# Side-chain changes in a minibinder against a Halomarina protein

The target is the halobacterial output domain-containing protein from Halomarina.

Target sequence: MTETRPSVAVVEAIAREAGVSPLDLPPLYDAIDPDSLDRLLPQDGTAEMTFRYYGYEVTLSDASDVRVTAVECASDTTGRQVAVVD

Starting binder sequence: SMKYEEIKKLLEEHREILREMGEERLAEKLRKLIEELEKNPSKETAYDVKIFLALYFAPKKSKSKRMKRLHRRLKRIRDRLIEIIEEILNSN

In silico complex, binder last:
């Protein structure tokens, strides 16, 4: 069993959240250099990185701790408002 | 099998196009991937090809007609690779 790279974990997490194949996404390289991501995260999980990819904000400290949140524009269509009035 | 040989040929063309585009770092990664595929034609290496395509096939906007043509050829190769890889990974 090989250890999952942070870059792979990101693509898989976004694909899962969006309900698509990883290959349906723009390549991760468009958002962040996958090699830099894999190299820069400390293996002891002491630091986090945050970036945007495919309409999500991604935060991770290692391959097992990837959090994704959909980021939506304020000018959404009828029936959906990004500006909070609730 | 014939599917793995087709993948290898497509990756070699992919690599050549990357070199023509000046993407030497990506071309070198692909060279190593082709070597792994030759040593171990299996679902594991087919998955590694899938990962390469998901991480590194970055569309770049280009003003050159030559670069646009190369990018279009690369996309066609990628689409064919995806078809073959999914067949391998979804089979038993």
């Amino acid at each position: 069993m090989t250890e999952t790279r942070p870059s792979v974990a990101v693509v898989e997490a976004i694909a899962r959240e969006a309900g698509v194949s990883p290959l349906d996404l723009p390549p991760l390289y468009d958002a962040i250099d996958p090699d830099s991501l894999d190299r820069l995260l400390p293996q002891d999980g002491t630091a986090e990185m945050t970036f945007r990819y495919y309409g999500y904000e991604v935060t991770l400290s290692d391959a097992s701790d990837v959090r994704v949140t959909a980021v939506e524009c304020a000018s959404d269509t009828t029936g959906r408002q990004v500006a909070v009035v609730d | 099998s014939m599917k793995y040989e087709e993948i290898k040929k497509l990756l070699e063309e992919h690599r050549e196009i990357l070199r023509e585009m000046g993407e030497e770092r990506l071309a070198e990664k692909l060279r190593k991937l082709i070597e792994e595929l030759e040593k171990n034609p299996s679902k594991e290496t087919a998955y590694d090809v899938k990962i390469f395509l998901a991480l590194y096939f970055a569309p770049k906007k280009s003003k050159s007609k030559r670069m646009k043509r190369l990018h279009r050829r690369l996309k066609r190769i990628r689409d064919r690779l995806i078809e073959i890889i999914e067949e391998i990974l979804n089979s038993n």

All structures and outcomes here are computed, and no affinity has been measured.

## 1. E86K

The binder's E86, in helix 4, has no steady contact with the target. What is the expected effect of E86K on binding?

Prediction: It is expected to enhance binding, and the variant becomes the parent sequence. K86 rests against target L23 and forms a salt bridge with target D24, while binder R78 loses its hydrogen bond to the L23 backbone. Replacing a negative charge with a positive one beside an aspartate probably explains the gain.

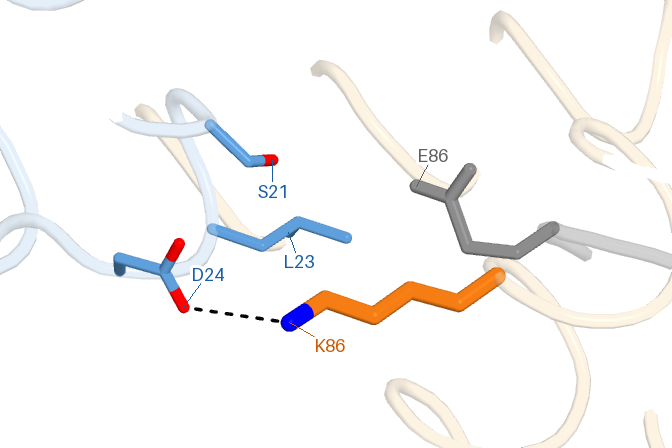
E86K near target S21, L23 and D24, with the old side chain in gray, the new one in orange and target residues in blue. These views use one predicted model apiece and draw its polar contacts as dashes; the description keeps to bonds found in a majority of the models.

## 2. A54N and L55P

In binder helix 3, A54 touches target P22, and L55 nestles against target S7, V8, L28 and P34. Their backbones hydrogen-bond to those of target L28 and Y29, respectively. Were the binder to carry A54N and L55P, how would it fare?

Prediction: Likely far worse than the parent sequence, with no reliable placement on the target. Proline lacks an amide hydrogen and distorts helices, so it may disrupt the backbone pairing, though the asparagine could also contribute.

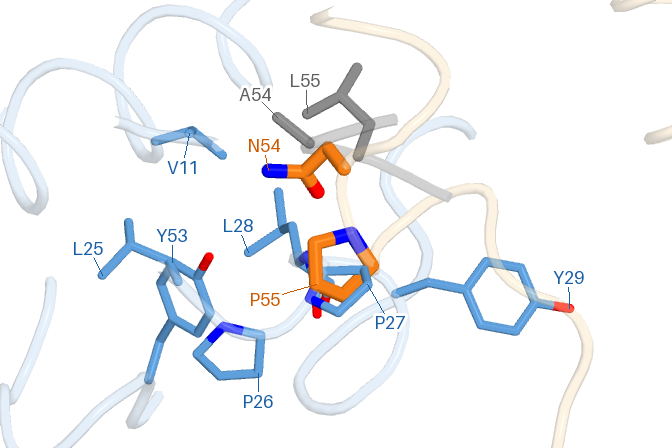
A54N and L55P laid onto the earlier design's pose, near target V11, P27, L28 and Y29.

## 3. R78Y and K86R

In binder helix 4, R78 grazes target P27, while K86 contacts target L23 and D24. Which binds more strongly, the parent sequence or a variant with R78Y and K86R?

Prediction: The parent sequence, by a wide margin. Y78 touches target L23 and hydrogen-bonds to its backbone, but R86 finds no steady partner. Binder L53 also loses target L23, and binder Y56 its hydrogen bond to target R5. Keeping the positive charge at 86 does not preserve the salt bridge here, although either change could be responsible.

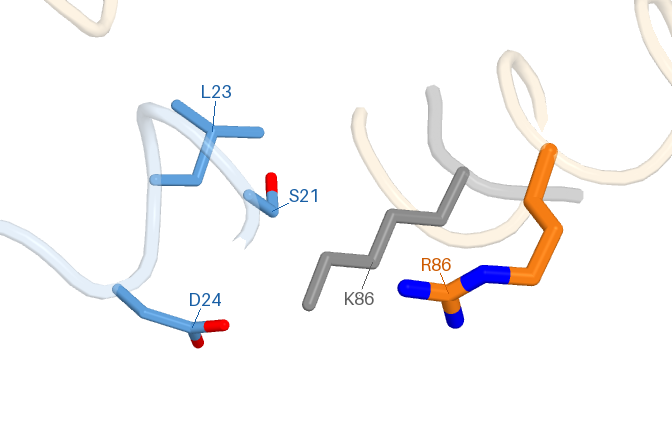
K86R near target S21, L23 and D24.

## 4. I85W

The binder's I85, in helix 4, only brushes target L23. What should I85W do to binding?

Prediction: It is expected to diminish binding. W85 makes no lasting target contact, and its neighbor K86 loses both target L23 and the salt bridge to target D24. The bulky ring may unsettle this end of the helix.

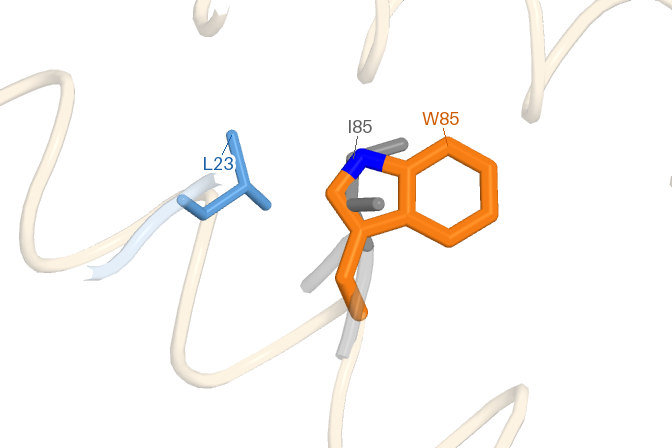
I85W near target L23.

## 5. L55M and Y56V

Binder L55 sits against target S7, V8, L28 and P34. In the following loop, binder Y56 lies against target P34 and D35 and hydrogen-bonds to R5 and D35. How would a binder with L55M and Y56V fare?

Prediction: Likely far worse than the parent sequence, and the modelled complex is uncertain. Valine has neither tyrosine's reach nor its hydroxyl, and methionine is shaped differently from leucine. Either difference could matter.

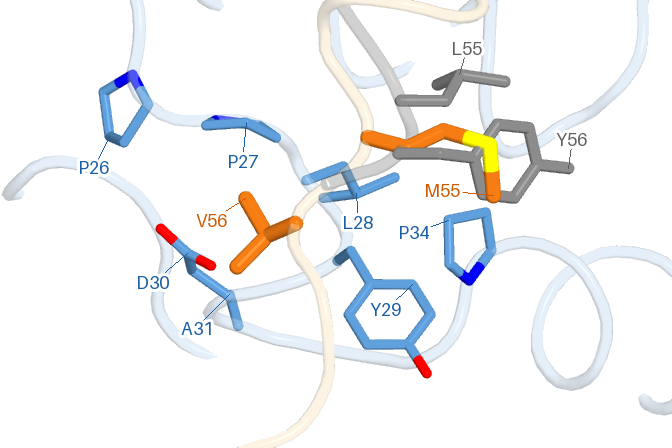
L55M and Y56V laid onto the earlier design's pose, near target L28, Y29 and P34.

## 6. K50L and F57K

Binder K50, in helix 3, lies along target P22 and L23, and the binder's loop residue F57 covers target P27. Does the parent sequence or a variant with K50L and F57K bind more strongly?

Prediction: The parent sequence appears much stronger. Yet L50 retains the lysine's contacts, and K57 keeps target P27 while adding a salt bridge with target D30. The contacts do not explain the loss.

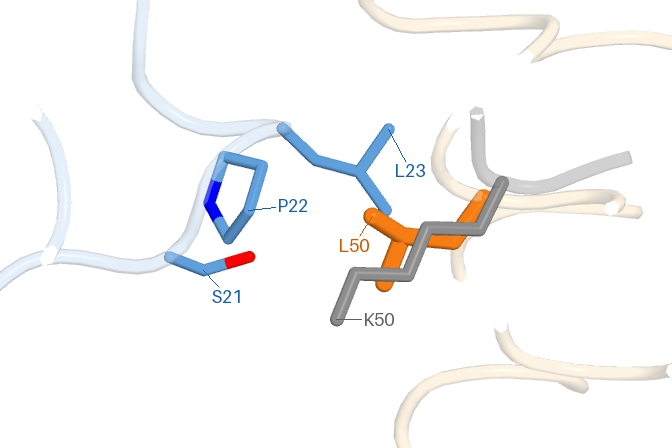
K50L near target S21, P22 and L23.

## 7. L55I

Binder L55 fits among target S7, V8, L28 and P34, with a backbone hydrogen bond to target Y29. What is the expected effect of L55I?

Prediction: It should diminish binding greatly. I55 keeps most of those contacts and gains a backbone hydrogen bond to target L28, but no longer packs against that residue. Binder Y56 loses its bond to target R5 and its packing against D35, and binder K86 slips off target L23. Isoleucine branches closer to the backbone, which suggests that this site needs leucine's shape as well as its hydrophobicity.

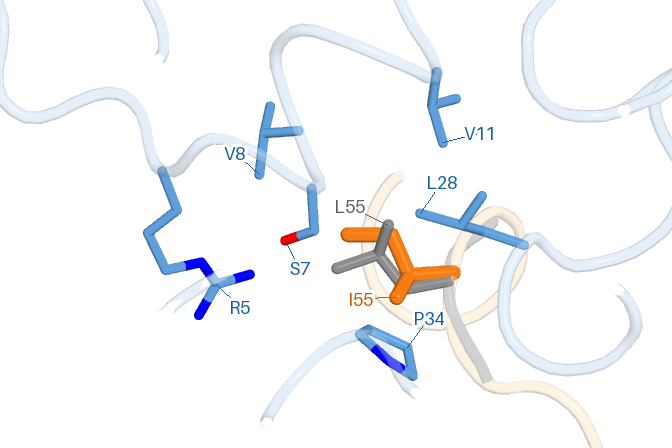
L55I among target S7, V8, V11, L28 and P34.

## 8. H71R

The binder's H71, in helix 4, makes no consistent target contact. Were the binder to carry H71R, how would it fare?

Prediction: Likely better, and this variant becomes the parent sequence, carrying H71R and E86K. R71 makes no consistent contact either, so contacts cannot account for the gain. Longer-range attraction to the acidic target is one possibility.

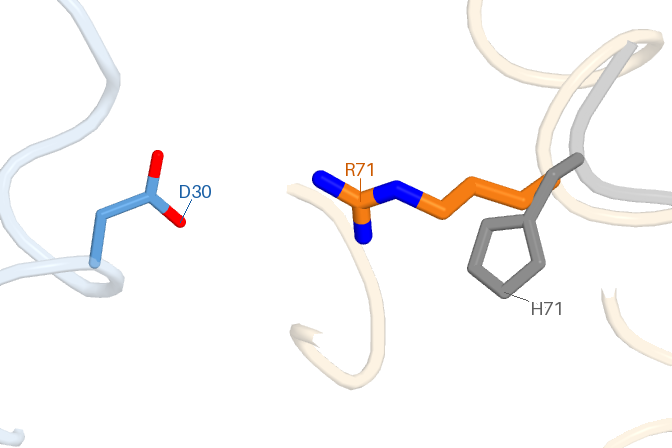
H71R with target D30.

## 9. L53S

Binder L53, in helix 3, leans on target L23. Which binds more strongly, the L53S variant or the parent sequence?

Prediction: The parent sequence, by far. S53 only skims target L23 and P27. Binder K86 also loses its packing against L23, although binder K60 picks up target Y29. A small polar side chain probably leaves the target's leucine poorly covered.

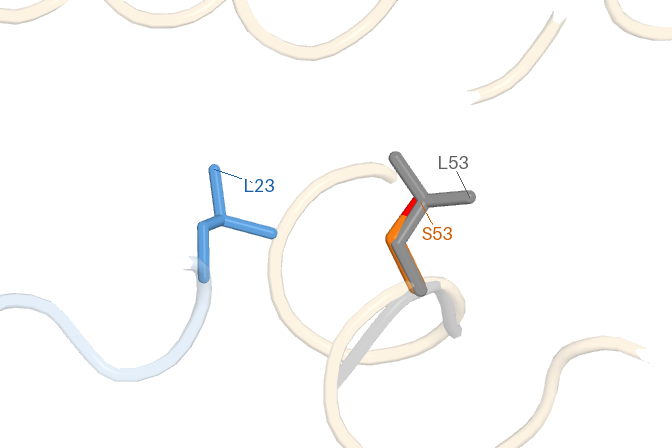
L53S near target L23.

## 10. K75M

Binder K75, in helix 4, has no regular partner on the target. What should K75M do to binding?

Prediction: It is expected to have essentially no effect, and the parent sequence stays. M75 has no partner either. Elsewhere, binder R25 gains a hydrogen bond to target Y29, binder L55 gains contact with target V8 and a backbone bond to L28, and binder K86 loses target L23. These shifts seem to matter little overall.

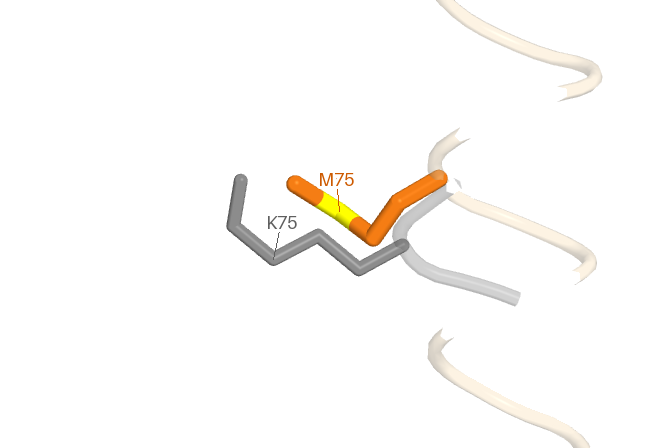
K75M, with no target residue close enough to be drawn.

## 11. L26Y

The binder's L26, in helix 2, lightly touches target Y29. How would a binder carrying L26Y compare with the parent sequence?

Prediction: Likely worse. Y26 settles against target Y29, and binder L55 gains contact with target V11, so the contacts alone do not explain the decline. The larger ring may fit poorly within the binder itself.

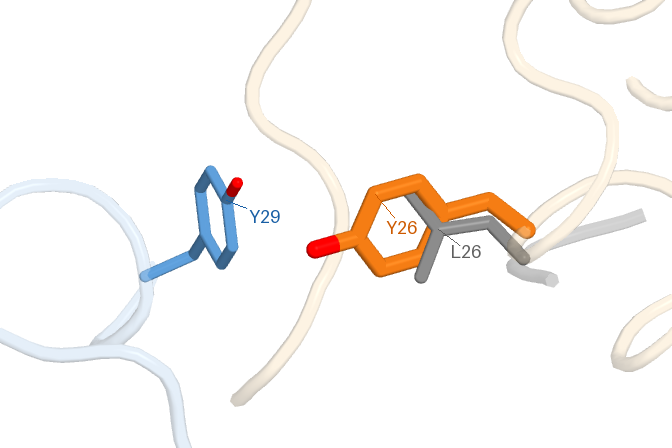
L26Y near target Y29.

## 12. Y56K

The binder's loop residue Y56 hydrogen-bonds to target R5 and D35 and rests on P34 and D35. Does the Y56K variant or the parent sequence bind more strongly?

Prediction: The parent sequence appears far stronger, and the variant finds no dependable binding position. Lysine could in principle pair with target D35, but it lacks a ring to cover P34 and may be repelled by R5. Tyrosine's hydroxyl, which can both donate and accept hydrogen bonds, seems suited to these oppositely charged partners.

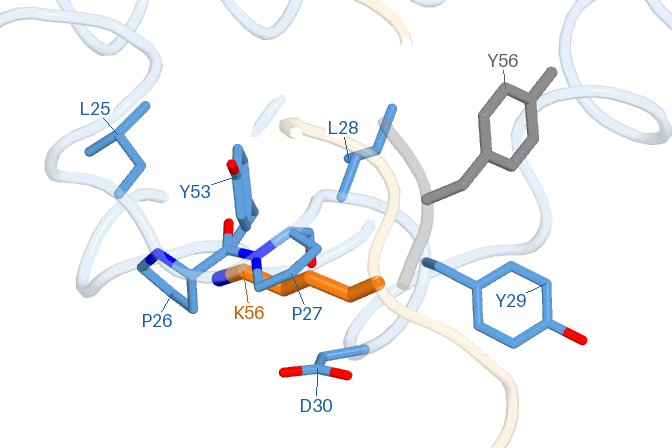
Y56K laid onto the earlier design's pose, near target P27, L28, Y29 and D30.

## 13. R25Y and I51E

Binder R25, in helix 2, forms salt bridges with target D33 and D35, and binder I51, in helix 3, touches target V8. What is the expected effect of R25Y with I51E?

Prediction: Binding should fall sharply. Y25 touches and hydrogen-bonds to target D35, but the salt bridges are gone. E51 keeps target V8 and pairs with target R5, which loses its bond to binder Y56. Binder L55 and Y56 gain contacts with target V8 and Y29, respectively. The lost positive charge and competition for R5 are both plausible causes.

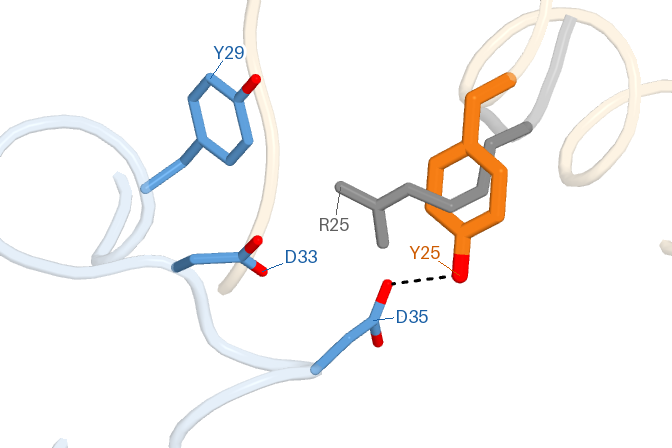
R25Y near target Y29, D33 and D35.

## 14. L55S and K86V

Binder L55 contacts target S7, L28, Y29 and P34, while binder K86 touches target L23 and pairs with D24. Were the binder to carry L55S and K86V, how would it fare?

Prediction: Likely far worse than the parent sequence, with no trustworthy arrangement of the complex. Serine is probably too small and polar for leucine's site, and valine cannot form a salt bridge. Their effects cannot be separated here.

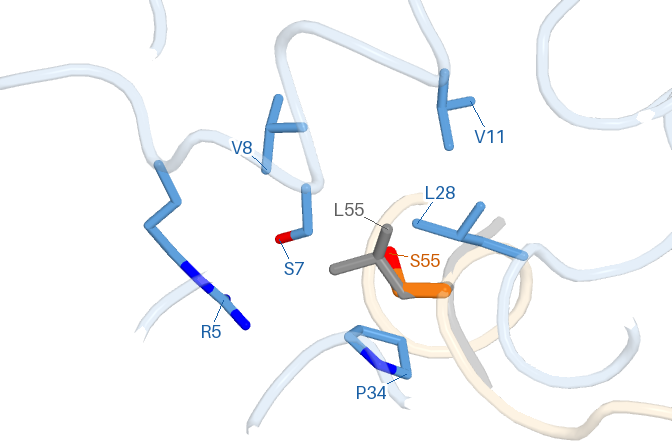
L55S laid onto the earlier design's pose, among target S7, V8, L28 and P34.

## 15. K50D

Binder K50 runs alongside target P22 and L23. Which binds more strongly, the K50D variant or the parent sequence?

Prediction: The parent sequence, by a large margin. D50 keeps target L23 but loses P22, and binder Y56 stops packing against target D35. Aspartate is short and brings negative charge to an acidic target. Since the variant containing K50L kept P22 and also fared poorly, charge may matter as well as reach.

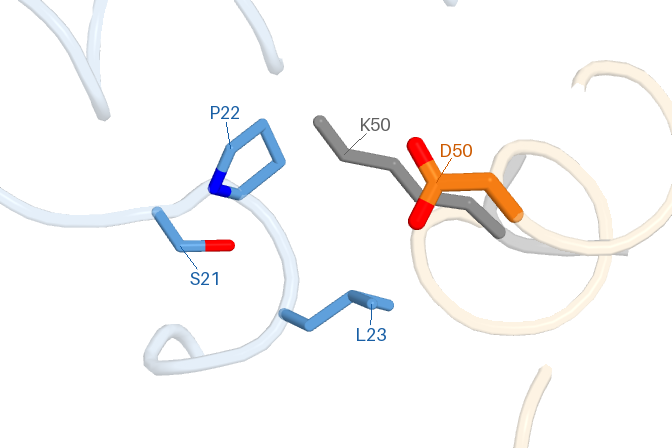
K50D near target S21, P22 and L23.

## 16. F57A

The binder's F57, in the loop after helix 3, rests on target P27. What should F57A do to binding?

Prediction: It is expected to make little difference, and the parent sequence is retained. A57 still touches target P27, and binder K60 gains a salt bridge with target D30. The aromatic ring seems dispensable, although the new bridge may offset its removal.

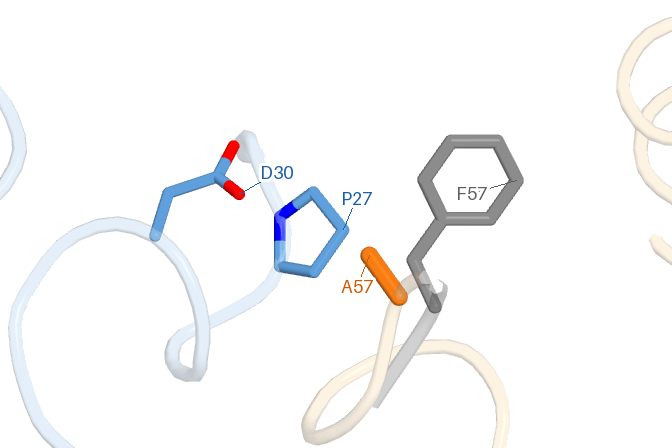
F57A near target P27 and D30.

## 17. A54M and D79E

In the parent sequence, A54 in helix 3 makes a backbone hydrogen bond with target L28, and D79 in helix 4 has no steady target contact. How would a binder with A54M and D79E fare?

Prediction: Likely better, and both changes join the parent sequence. M54 keeps the backbone bond and reaches target V11 and P22, while E79 remains without a partner. Binder L55 gains target V8 and binder R78 bonds to the target's L25 backbone, though binder Y47 loses its hydrogen bond to target E12. Methionine plausibly fills hydrophobic space that alanine left empty, but neither change is tested alone.

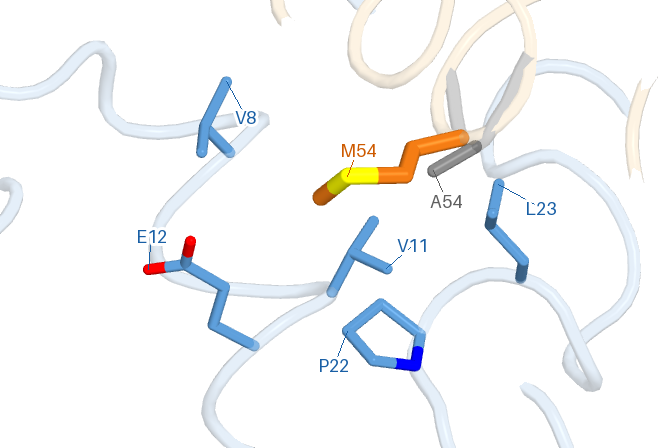
A54M near target V8, V11, E12, P22 and L23.

## 18. L53I and F57L

Binder L53 sits against target L23, and binder F57 against target P27. Does a variant with L53I and F57L or the parent sequence bind more strongly?

Prediction: The parent sequence appears much stronger. I53 still contacts target L23, while L57 only grazes P27. That modest difference does not readily explain so large a loss. Because alanine was tolerated at 57, suspicion falls on isoleucine's poorer fit in a helix, but this remains unproven.

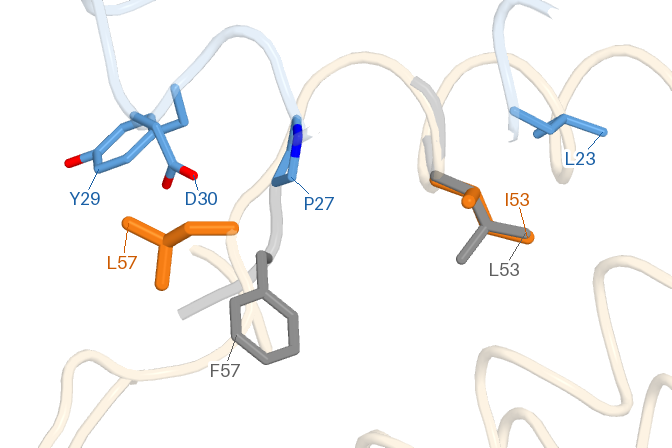
L53I and F57L near target L23, P27, Y29 and D30.

## What the predictions favor

The best design carries A54M, H71R, D79E and E86K. It is predicted to bind far better than the starting binder, with a confidently modelled interface.

Final binder sequence: SMKYEEIKKLLEEHREILREMGEERLAEKLRKLIEELEKNPSKETAYDVKIFLMLYFAPKKSKSKRMKRLRRRLKRIRERLIEIIKEILNSN

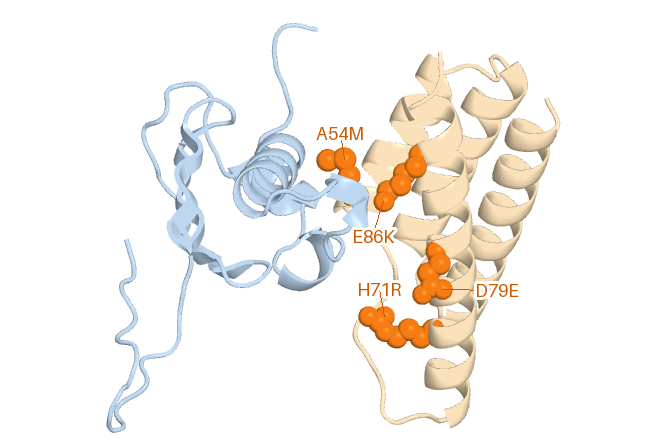
The whole final complex, with the target in pale blue, the binder in pale orange and side chains that differ from the start as orange spheres.

The predictions favor an interface centered on binder positions 54 to 56, where the backbone pairs with target L28 and Y29. Position 55 prefers leucine, fitted among target S7, V8, L28 and P34, and position 56 prefers tyrosine, spanning target R5, P34 and D35. Methionine at 54, introduced together with D79E, extends the hydrophobic contact to target V11 and P22, while binder I51 covers V8.

Target L23 appears to want nonpolar cover, supplied by binder L53 and I82 and the long side chains of K50 and K86. Around this core, the predictions favor positive charge: binder K86 for target D24, R25 for D33 and D35, and K29 for D35. Arginine at 71 also helps without a steady contact. Position 57 tolerates alanine, and 75 tolerates methionine.

The predictions argue against replacing binder L55 or Y56, putting serine at 53 or aspartate at 50, and adding bulky aromatics at 26 or 85. A swap that looks conservative can be costly, and an extra contact does not by itself mean stronger predicted binding.